# Reshaping a nanobody's interface with a NifU family protein

The binder, a nanobody, covers a largely helical surface of a NifU family protein from Chloroflexota, rich in aromatic and aliphatic side chains and bordered by loops.

Target sequence: MLMVTGNPIPKREMSKIPETATPPERMKALIETLNAYIAHYHGGSVEMVSFDGERLEVSLGGACEGCSLSEMTLQGWIKGTVQPFFPDLKEVVSAK

Starting nanobody: QVQLVESGGGLAQAGGSLRLSCAASGRTDEIIVMAWFRQPPGKEREFVAAGPVALAMSYYADSVKGRFTISRDNAKNTVYLQMNSLKPEDTAVYYCAAIVPFGDHYGAQFDYWGQGTQVTVSS

Modelled complex:
Amino acid sequence: MLMVTGNPIPKREMSKIPETATPPERMKALIETLNAYIAHYHGGSVEMVSFDGERLEVSLGGACEGCSLSEMTLQGWIKGTVQPFFPDLKEVVSAK
Amino acid sequence: QVQLVESGGGLAQAGGSLRLSCAASGRTDEIIVMAWFRQPPGKEREFVAAGPVALAMSYYADSVKGRFTISRDNAKNTVYLQMNSLKPEDTAVYYCAAIVPFGDHYGAQFDYWGQGTQVTVSS
Repeated sequence: MLMVTGNPIPKREMSKIPETATPPERMKALIETLNAYIAHYHGGSVEMVSFDGERLEVSLGGACEGCSLSEMTLQGWIKGTVQPFFPDLKEVVSAK
Repeated sequence: QVQLVESGGGLAQAGGSLRLSCAASGRTDEIIVMAWFRQPPGKEREFVAAGPVALAMSYYADSVKGRFTISRDNAKNTVYLQMNSLKPEDTAVYYCAAIVPFGDHYGAQFDYWGQGTQVTVSS
């Protein structure tokens, strides 16, 4: 539970993505924004390793050792968060 | 501890326009994604549009592409749905929804939902 948000994610104007961006480029941009939230609230990290339209492979940072989330719970949370933008996504897996 | 309140619904004629608003309050700094859903009479709730708060990226259901536009005013913590070229099949209760970090939204569910606003489009 977050009692105090002393280090909120800085509000800024939305980052833009080129209209020509490919699905992996769009997914990478979205994962980068999720990483900012994960870093601020739990001190972990997430990076996109690959995305083929149906399978998203991510690398989870070891700083999540102090995080209350399990790896499977984090993968599920990532999937649910990105799913509206990638309706064909079937699974999110860790590449560790 | 996020509250979402929709407004701007009402009666429109086919071909007309409406703009819906969804004001977020509470711990709005935690919101990652805001979206619009709708529930037509006698049908299941269906996705309309979504966008991340920090990224100019949006996704629309095929049935509304080119007619509806999602936008955000981050200073007001408000998301909008500009609805143009309205059709009778757009008649529904429209809901605002949000995703926050570490919510229990496994799969396609959103963490917070508004009470909904009625949109009725007559021919």

Every structure and outcome here reflects a model's prediction, not an experiment. Numbering is sequential along each chain, with no antibody scheme. Each mutant is built on, and compared with, the best design so far, called the working design. All changes are to the binder.

## CDR2 and the surface around target Leu30

The first mutant combines Leu55Asp and Tyr59Phe, and its predicted affinity worsens sharply. In CDR2, Leu55 rests against target Ser15, Ala29, Leu30 and Thr33, whereas aspartate finds no stable partner. Phe59 keeps target Phe85 but trades Pro84 and Pro87 for Arg26, Leu30 and Phe86 as the binder shifts. A charge probably suits leucine's mostly nonpolar site poorly, though either change could be responsible.

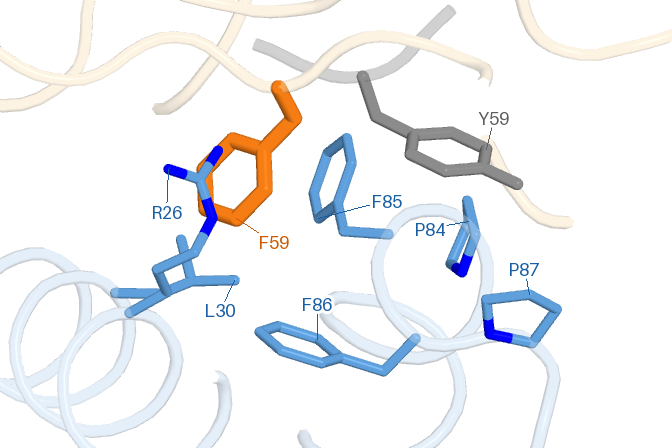
Tyr59Phe near target Leu30, Pro84, Phe85 and Pro87, with the old side chain gray, the new one orange and target residues blue. Dashes in these pictures mark polar contacts in a single prediction; the text follows the consensus of the predictions, so the two can differ.

With Ile32Ala and Leu55Trp, engagement with the target likely fades dramatically. CDR1's Ile32 normally meets target Leu34, Tyr37 and Trp77. Alanine may be too short there, or tryptophan too bulky at 55, but the model cannot place this mutant reliably.

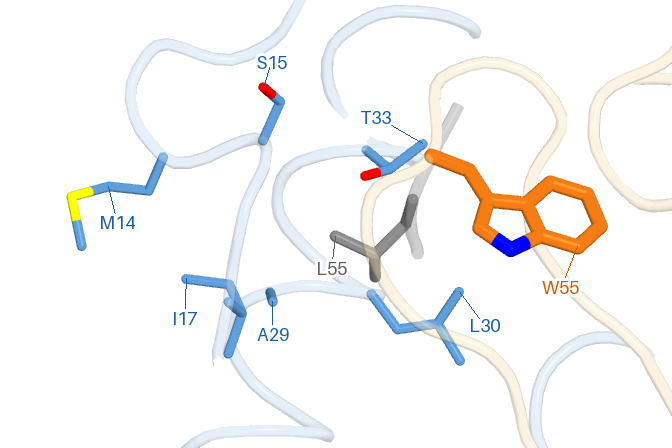
Leu55Trp beside target Ser15, Ala29, Leu30 and Thr33.

## The base of CDR3 and target Thr81

For the Asp29Ser and Ile99Arg mutant, predicted affinity holds about steady. Serine gives up the CDR1 aspartate's hydrogen bond to target Tyr41. Arginine keeps isoleucine's contact with target Thr81, reaches Gly80, and hydrogen-bonds to Thr81 and the Trp77 backbone, while binder His105 loses Trp77. Gains and losses may cancel, and neither change is kept.

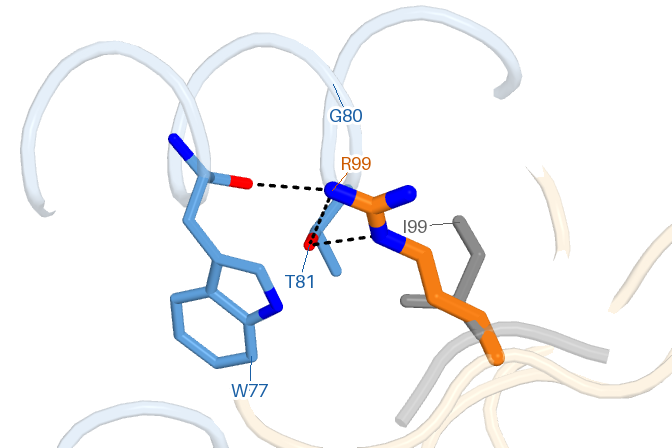
Ile99Arg with target Trp77, Gly80 and Thr81.

The binder bearing Ile99Tyr and Gly103Met is predicted to stick less well than the working design. Tyrosine adds hydrogen bonds to target Trp77 and Thr81, but methionine finds no lasting contact where glycine grazed Trp77. Binder Ile31 also loses its backbone hydrogen bond to target Tyr37, and Ile32 leaves Trp77. The added bulk in CDR3 may disturb CDR1.

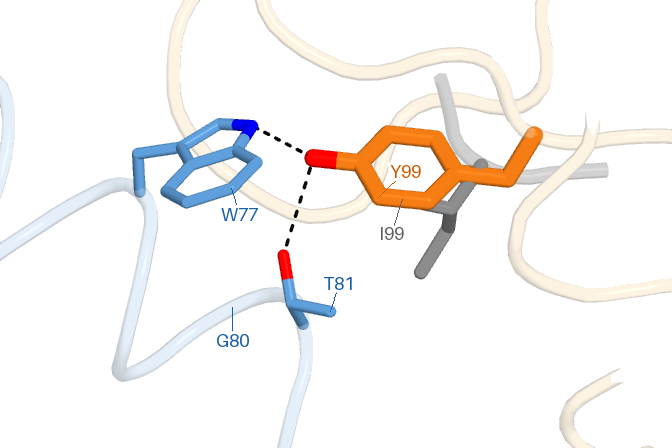
Ile99Tyr with target Trp77, Gly80 and Thr81.

Next come Val33Thr and Ile99Leu, and predicted affinity drops. Position 33, in CDR1, still meets target Phe85, and position 99 still meets Thr81, so the contacts offer little explanation. Threonine's hydroxyl may be a poorer neighbor for an aromatic ring than valine's methyl.

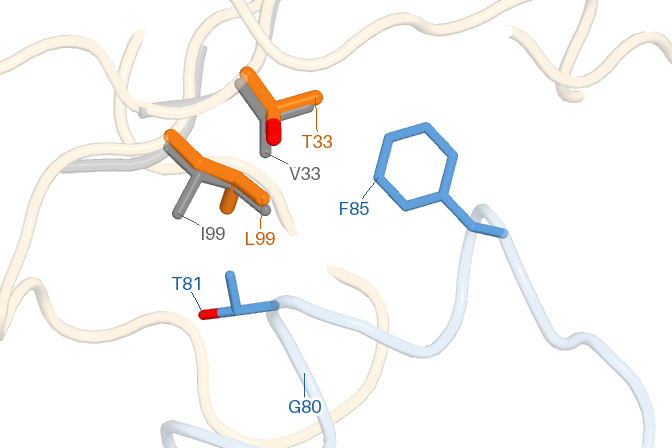
Ile99Leu and Val33Thr near target Thr81 and Phe85.

## CDR1, CDR2 and the target's N-terminal loop

With Ala56Asp and Asp104Glu, engagement likely intensifies, and this mutant becomes the working design. Like alanine, CDR2's Asp56 lies against target Met14 and Lys16 and forms a backbone-to-backbone hydrogen bond with Ser15. Position 104, in CDR3, has no stable contact before or after. Attraction to the positive Lys16 is a plausible reason, although the contacts are unchanged and neither change is tested alone.

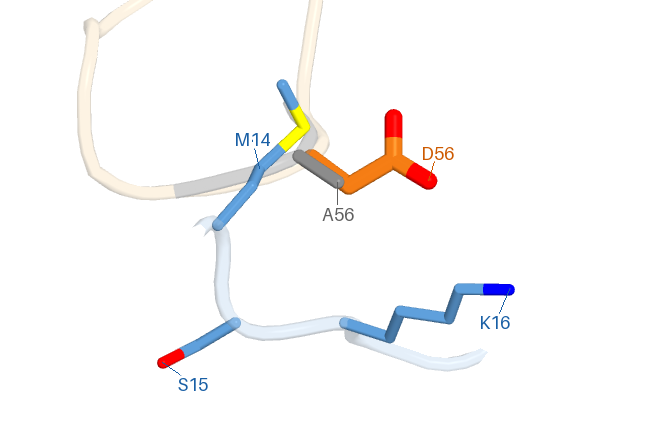
Ala56Asp beside target Met14, Ser15 and Lys16.

For the Ile31Tyr and Leu55Gln mutant, predicted affinity declines steeply. In the working design, Ile31's backbone bonds to target Tyr37 and Leu55 meets target Ser15, Ala29 and Leu30. No trustworthy arrangement emerges for the mutant, so a polar amide at 55 and a large ring at 31 both remain suspects.

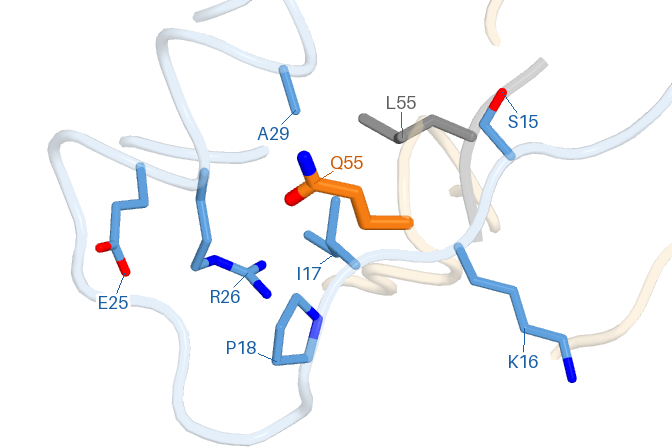
Leu55Gln, superimposed on the earlier design's pose, near target Ser15, Ile17, Arg26 and Ala29.

The binder bearing Asp29Ser alone is expected to stick about as well as the working design, which stays unchanged. Here aspartate only brushes target Ile9, Tyr37 and Tyr41, and serine brushes the first two. This position seems to contribute little.

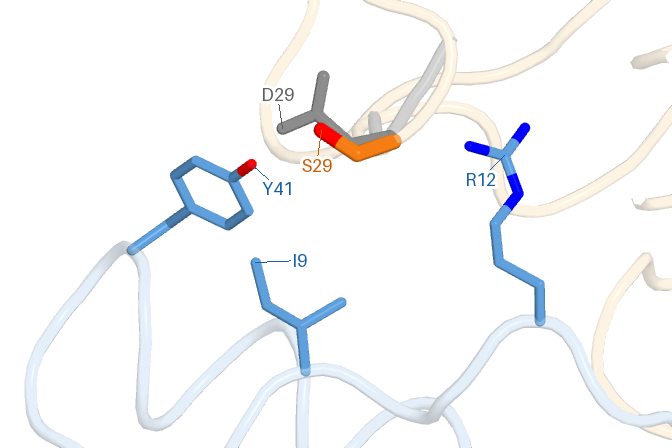
Asp29Ser near target Ile9, Arg12 and Tyr41.

Leu55Met comes paired with Phe102Val, and modelled affinity falls a long way. Methionine keeps target Ala29 and gains Thr33 but loses Ser15 and Leu30. In CDR3, Phe102 nestles among target Ile38, Tyr41, His42, Leu69, Leu74 and Trp77, none of which valine holds consistently. The binder shifts, possibly because two hydrophobic anchors loosen together.

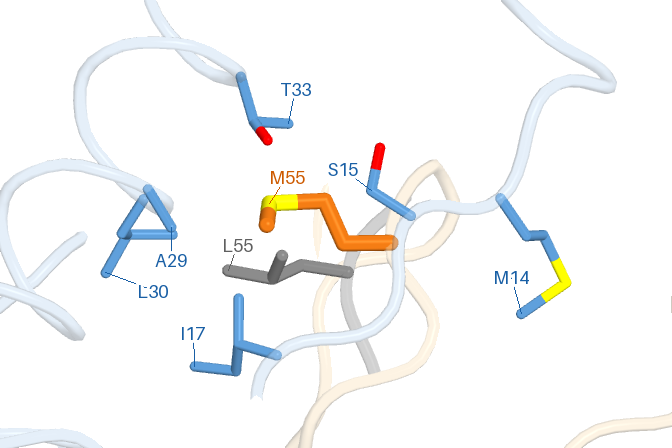
Leu55Met beside target Ser15, Ala29, Leu30 and Thr33.

With Val33Leu and Val53Pro, engagement likely weakens severely. Val33 sits against target Phe85, while CDR2's Val53 only skims target Met14. Leucine might crowd the ring, or proline might distort the loop, but the modelled complex is too uncertain to tell.

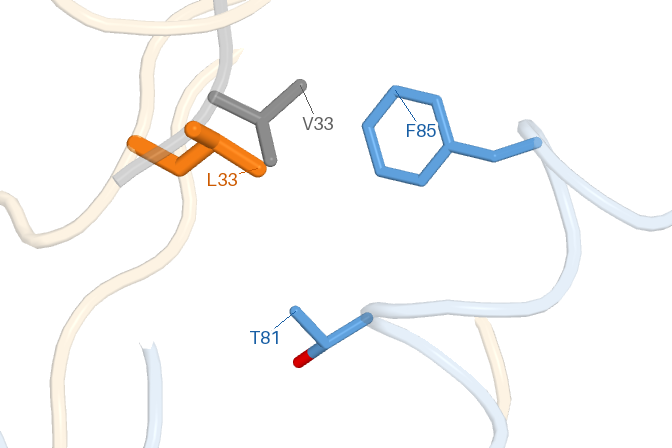
Val33Leu near target Thr81 and Phe85.

## The target helix carrying Trp77 and Phe85

For the Gly107Trp mutant, predicted affinity declines. This CDR3 glycine lies lightly against target Gly76, Trp77 and Gly80. Tryptophan makes no durable contact, and binder Val100 loses its backbone hydrogen bond to target Trp77. Because this change comes alone, it suggests the loop needs glycine's small size or flexibility.

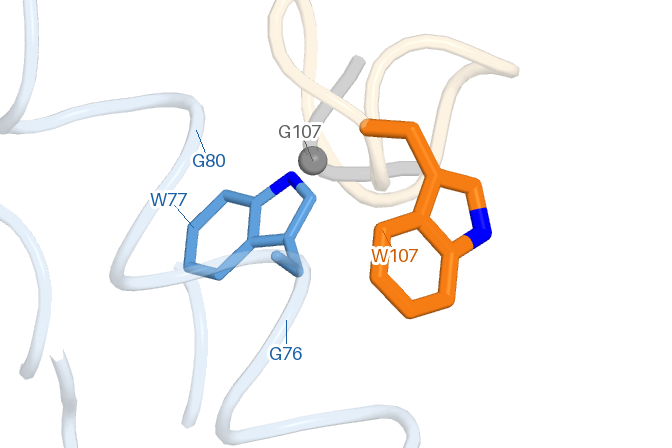
Gly107Trp near target Gly76, Trp77 and Gly80.

The binder bearing Ser58Trp and Tyr59Leu is predicted to hold the target more weakly than the working design. Serine hardly reaches target Arg26, whereas tryptophan settles against Met14, a contact that the binder's framework Arg72 loses. Leucine keeps target Phe85 but exchanges Pro87 for Pro84. Tryptophan may simply displace an existing contact, while leucine lacks tyrosine's reach.

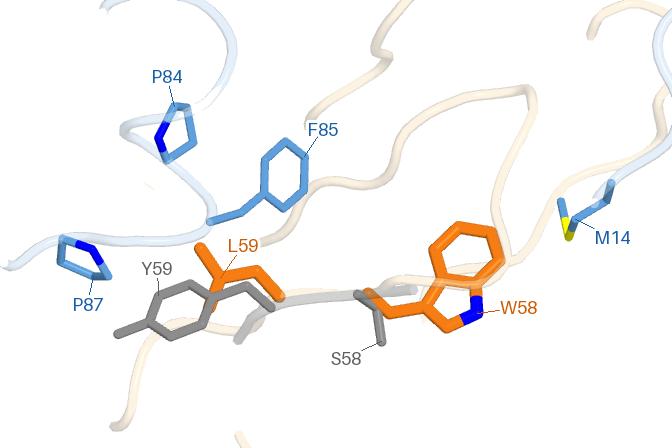
Tyr59Leu and Ser58Trp with target Met14, Pro84, Phe85 and Pro87.

Ile99Val with Tyr106Asn lowers the computed affinity. Valine keeps target Thr81 and adds Trp77. Further along CDR3, however, asparagine maintains none of tyrosine's contacts with target Leu69, Thr73 and Trp77. Losing that broad aromatic surface is the likelier cause, though the pair cannot be separated.

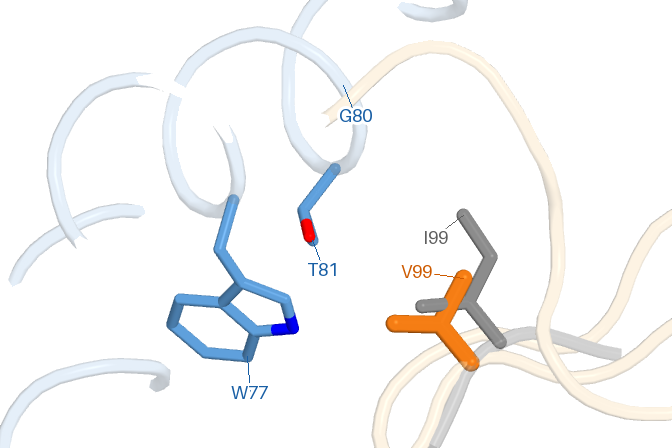
Ile99Val with target Trp77, Gly80 and Thr81.

## Around target Tyr37 and His42, and back to CDR2

With Phe102Pro, engagement likely strengthens, and the change joins the working design. Proline keeps target Ile38, Leu69 and Trp77, gives up Tyr41 and Leu74, and gains a backbone hydrogen bond to His42. Binder Ile32 also loses target Leu34. Proline has no backbone NH, so its carbonyl must accept the new bond, and its ring may hold CDR3 in a suitable shape. Small size alone is an unlikely explanation, since valine lost its hold here, albeit alongside Leu55Met.

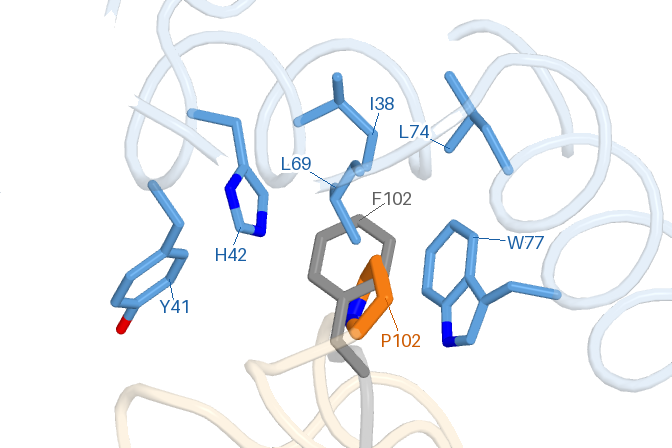
Phe102Pro among target Ile38, Tyr41, His42, Leu69 and Trp77.

For the Ile32Val and Ser58Thr mutant, predicted affinity improves, and both changes are carried forward. Valine preserves isoleucine's contacts with target Tyr37 and Trp77, while threonine, like serine, only grazes target Phe85. Binder Ile99 now reaches target Trp77. Trimming one carbon at 32 may let neighbors settle while keeping the branching that alanine lacks, but the credit cannot be divided.

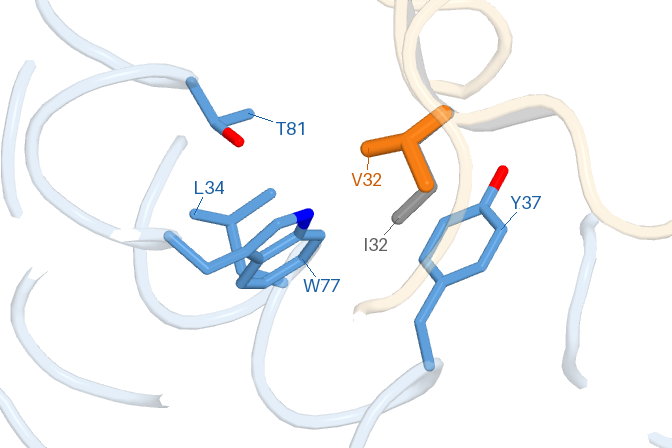
Ile32Val near target Leu34, Tyr37, Trp77 and Thr81.

The binder bearing Met57Leu and Pro101Ala is predicted to stick about as well as the working design, so neither change is adopted. In CDR2, leucine keeps target Leu30 and Phe85 but loses Ile17 and Arg26. In CDR3, alanine meets target Tyr37 and Tyr41 as proline does, while binder Ile99 and Tyr106 lose Trp77 and Pro102 loses Ile38. The contacts do not explain why these losses cost so little.

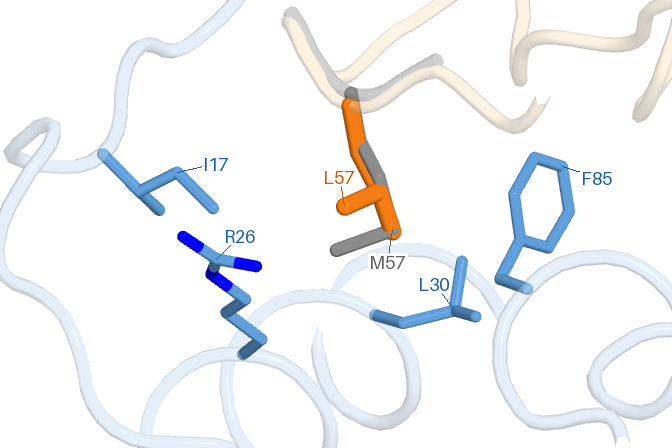
Met57Leu with target Ile17, Arg26, Leu30 and Phe85.

## The assembled interface

The best design carries Ile32Val, Ala56Asp, Ser58Thr, Phe102Pro and Asp104Glu. Its predicted binding is far better than the starting nanobody's, and its interface is modelled with confidence. In this complex, binder Asp56 forms a salt bridge with target Lys16.

Final sequence: QVQLVESGGGLAQAGGSLRLSCAASGRTDEIVVMAWFRQPPGKEREFVAAGPVALDMTYYADSVKGRFTISRDNAKNTVYLQMNSLKPEDTAVYYCAAIVPPGEHYGAQFDYWGQGTQVTVSS

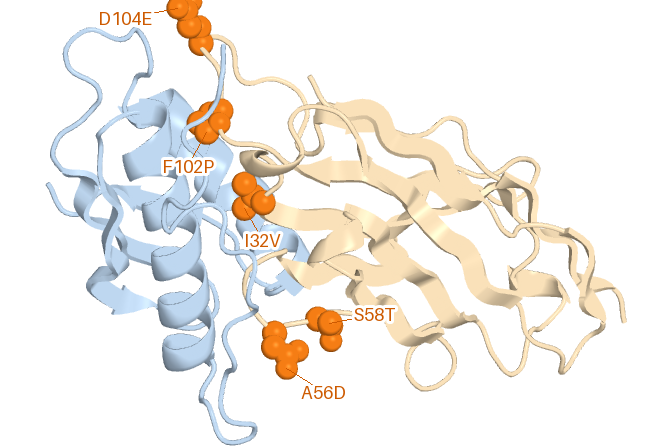
The whole final complex, with the target pale blue, the binder pale orange and side chains that differ from the start shown as orange spheres.

## What this target asks of a binder

The predictions favor nonpolar coverage of the target's helices, secured by backbone hydrogen bonds. Binder Val33, Pro52, Leu55, Met57 and Tyr59 cover the patch around target Leu30 and Phe85. Leucine at 55 looks especially worth keeping: every mutant replacing it has much weaker predicted binding, although each carries a second change. Valine at 33 and tyrosine at 59 are the safer choices, with the same caveat.

Around target Tyr37, His42 and Trp77, the predictions favor a compact branched residue at binder position 32, proline at 102, an aromatic ring at 106 and glycine at 107. Isoleucine at 99 covers target Thr81, and arginine appears tolerable there. Beside target Lys16, an acidic side chain at 56 appears well suited, while position 29 accepts either aspartate or serine.

The modelled results argue against large side chains at binder positions 58, 103 and 107, most directly at 107. They also discourage changes that disturb the backbone hydrogen bonds to target Tyr37 and Trp77, even when they bring new contacts elsewhere.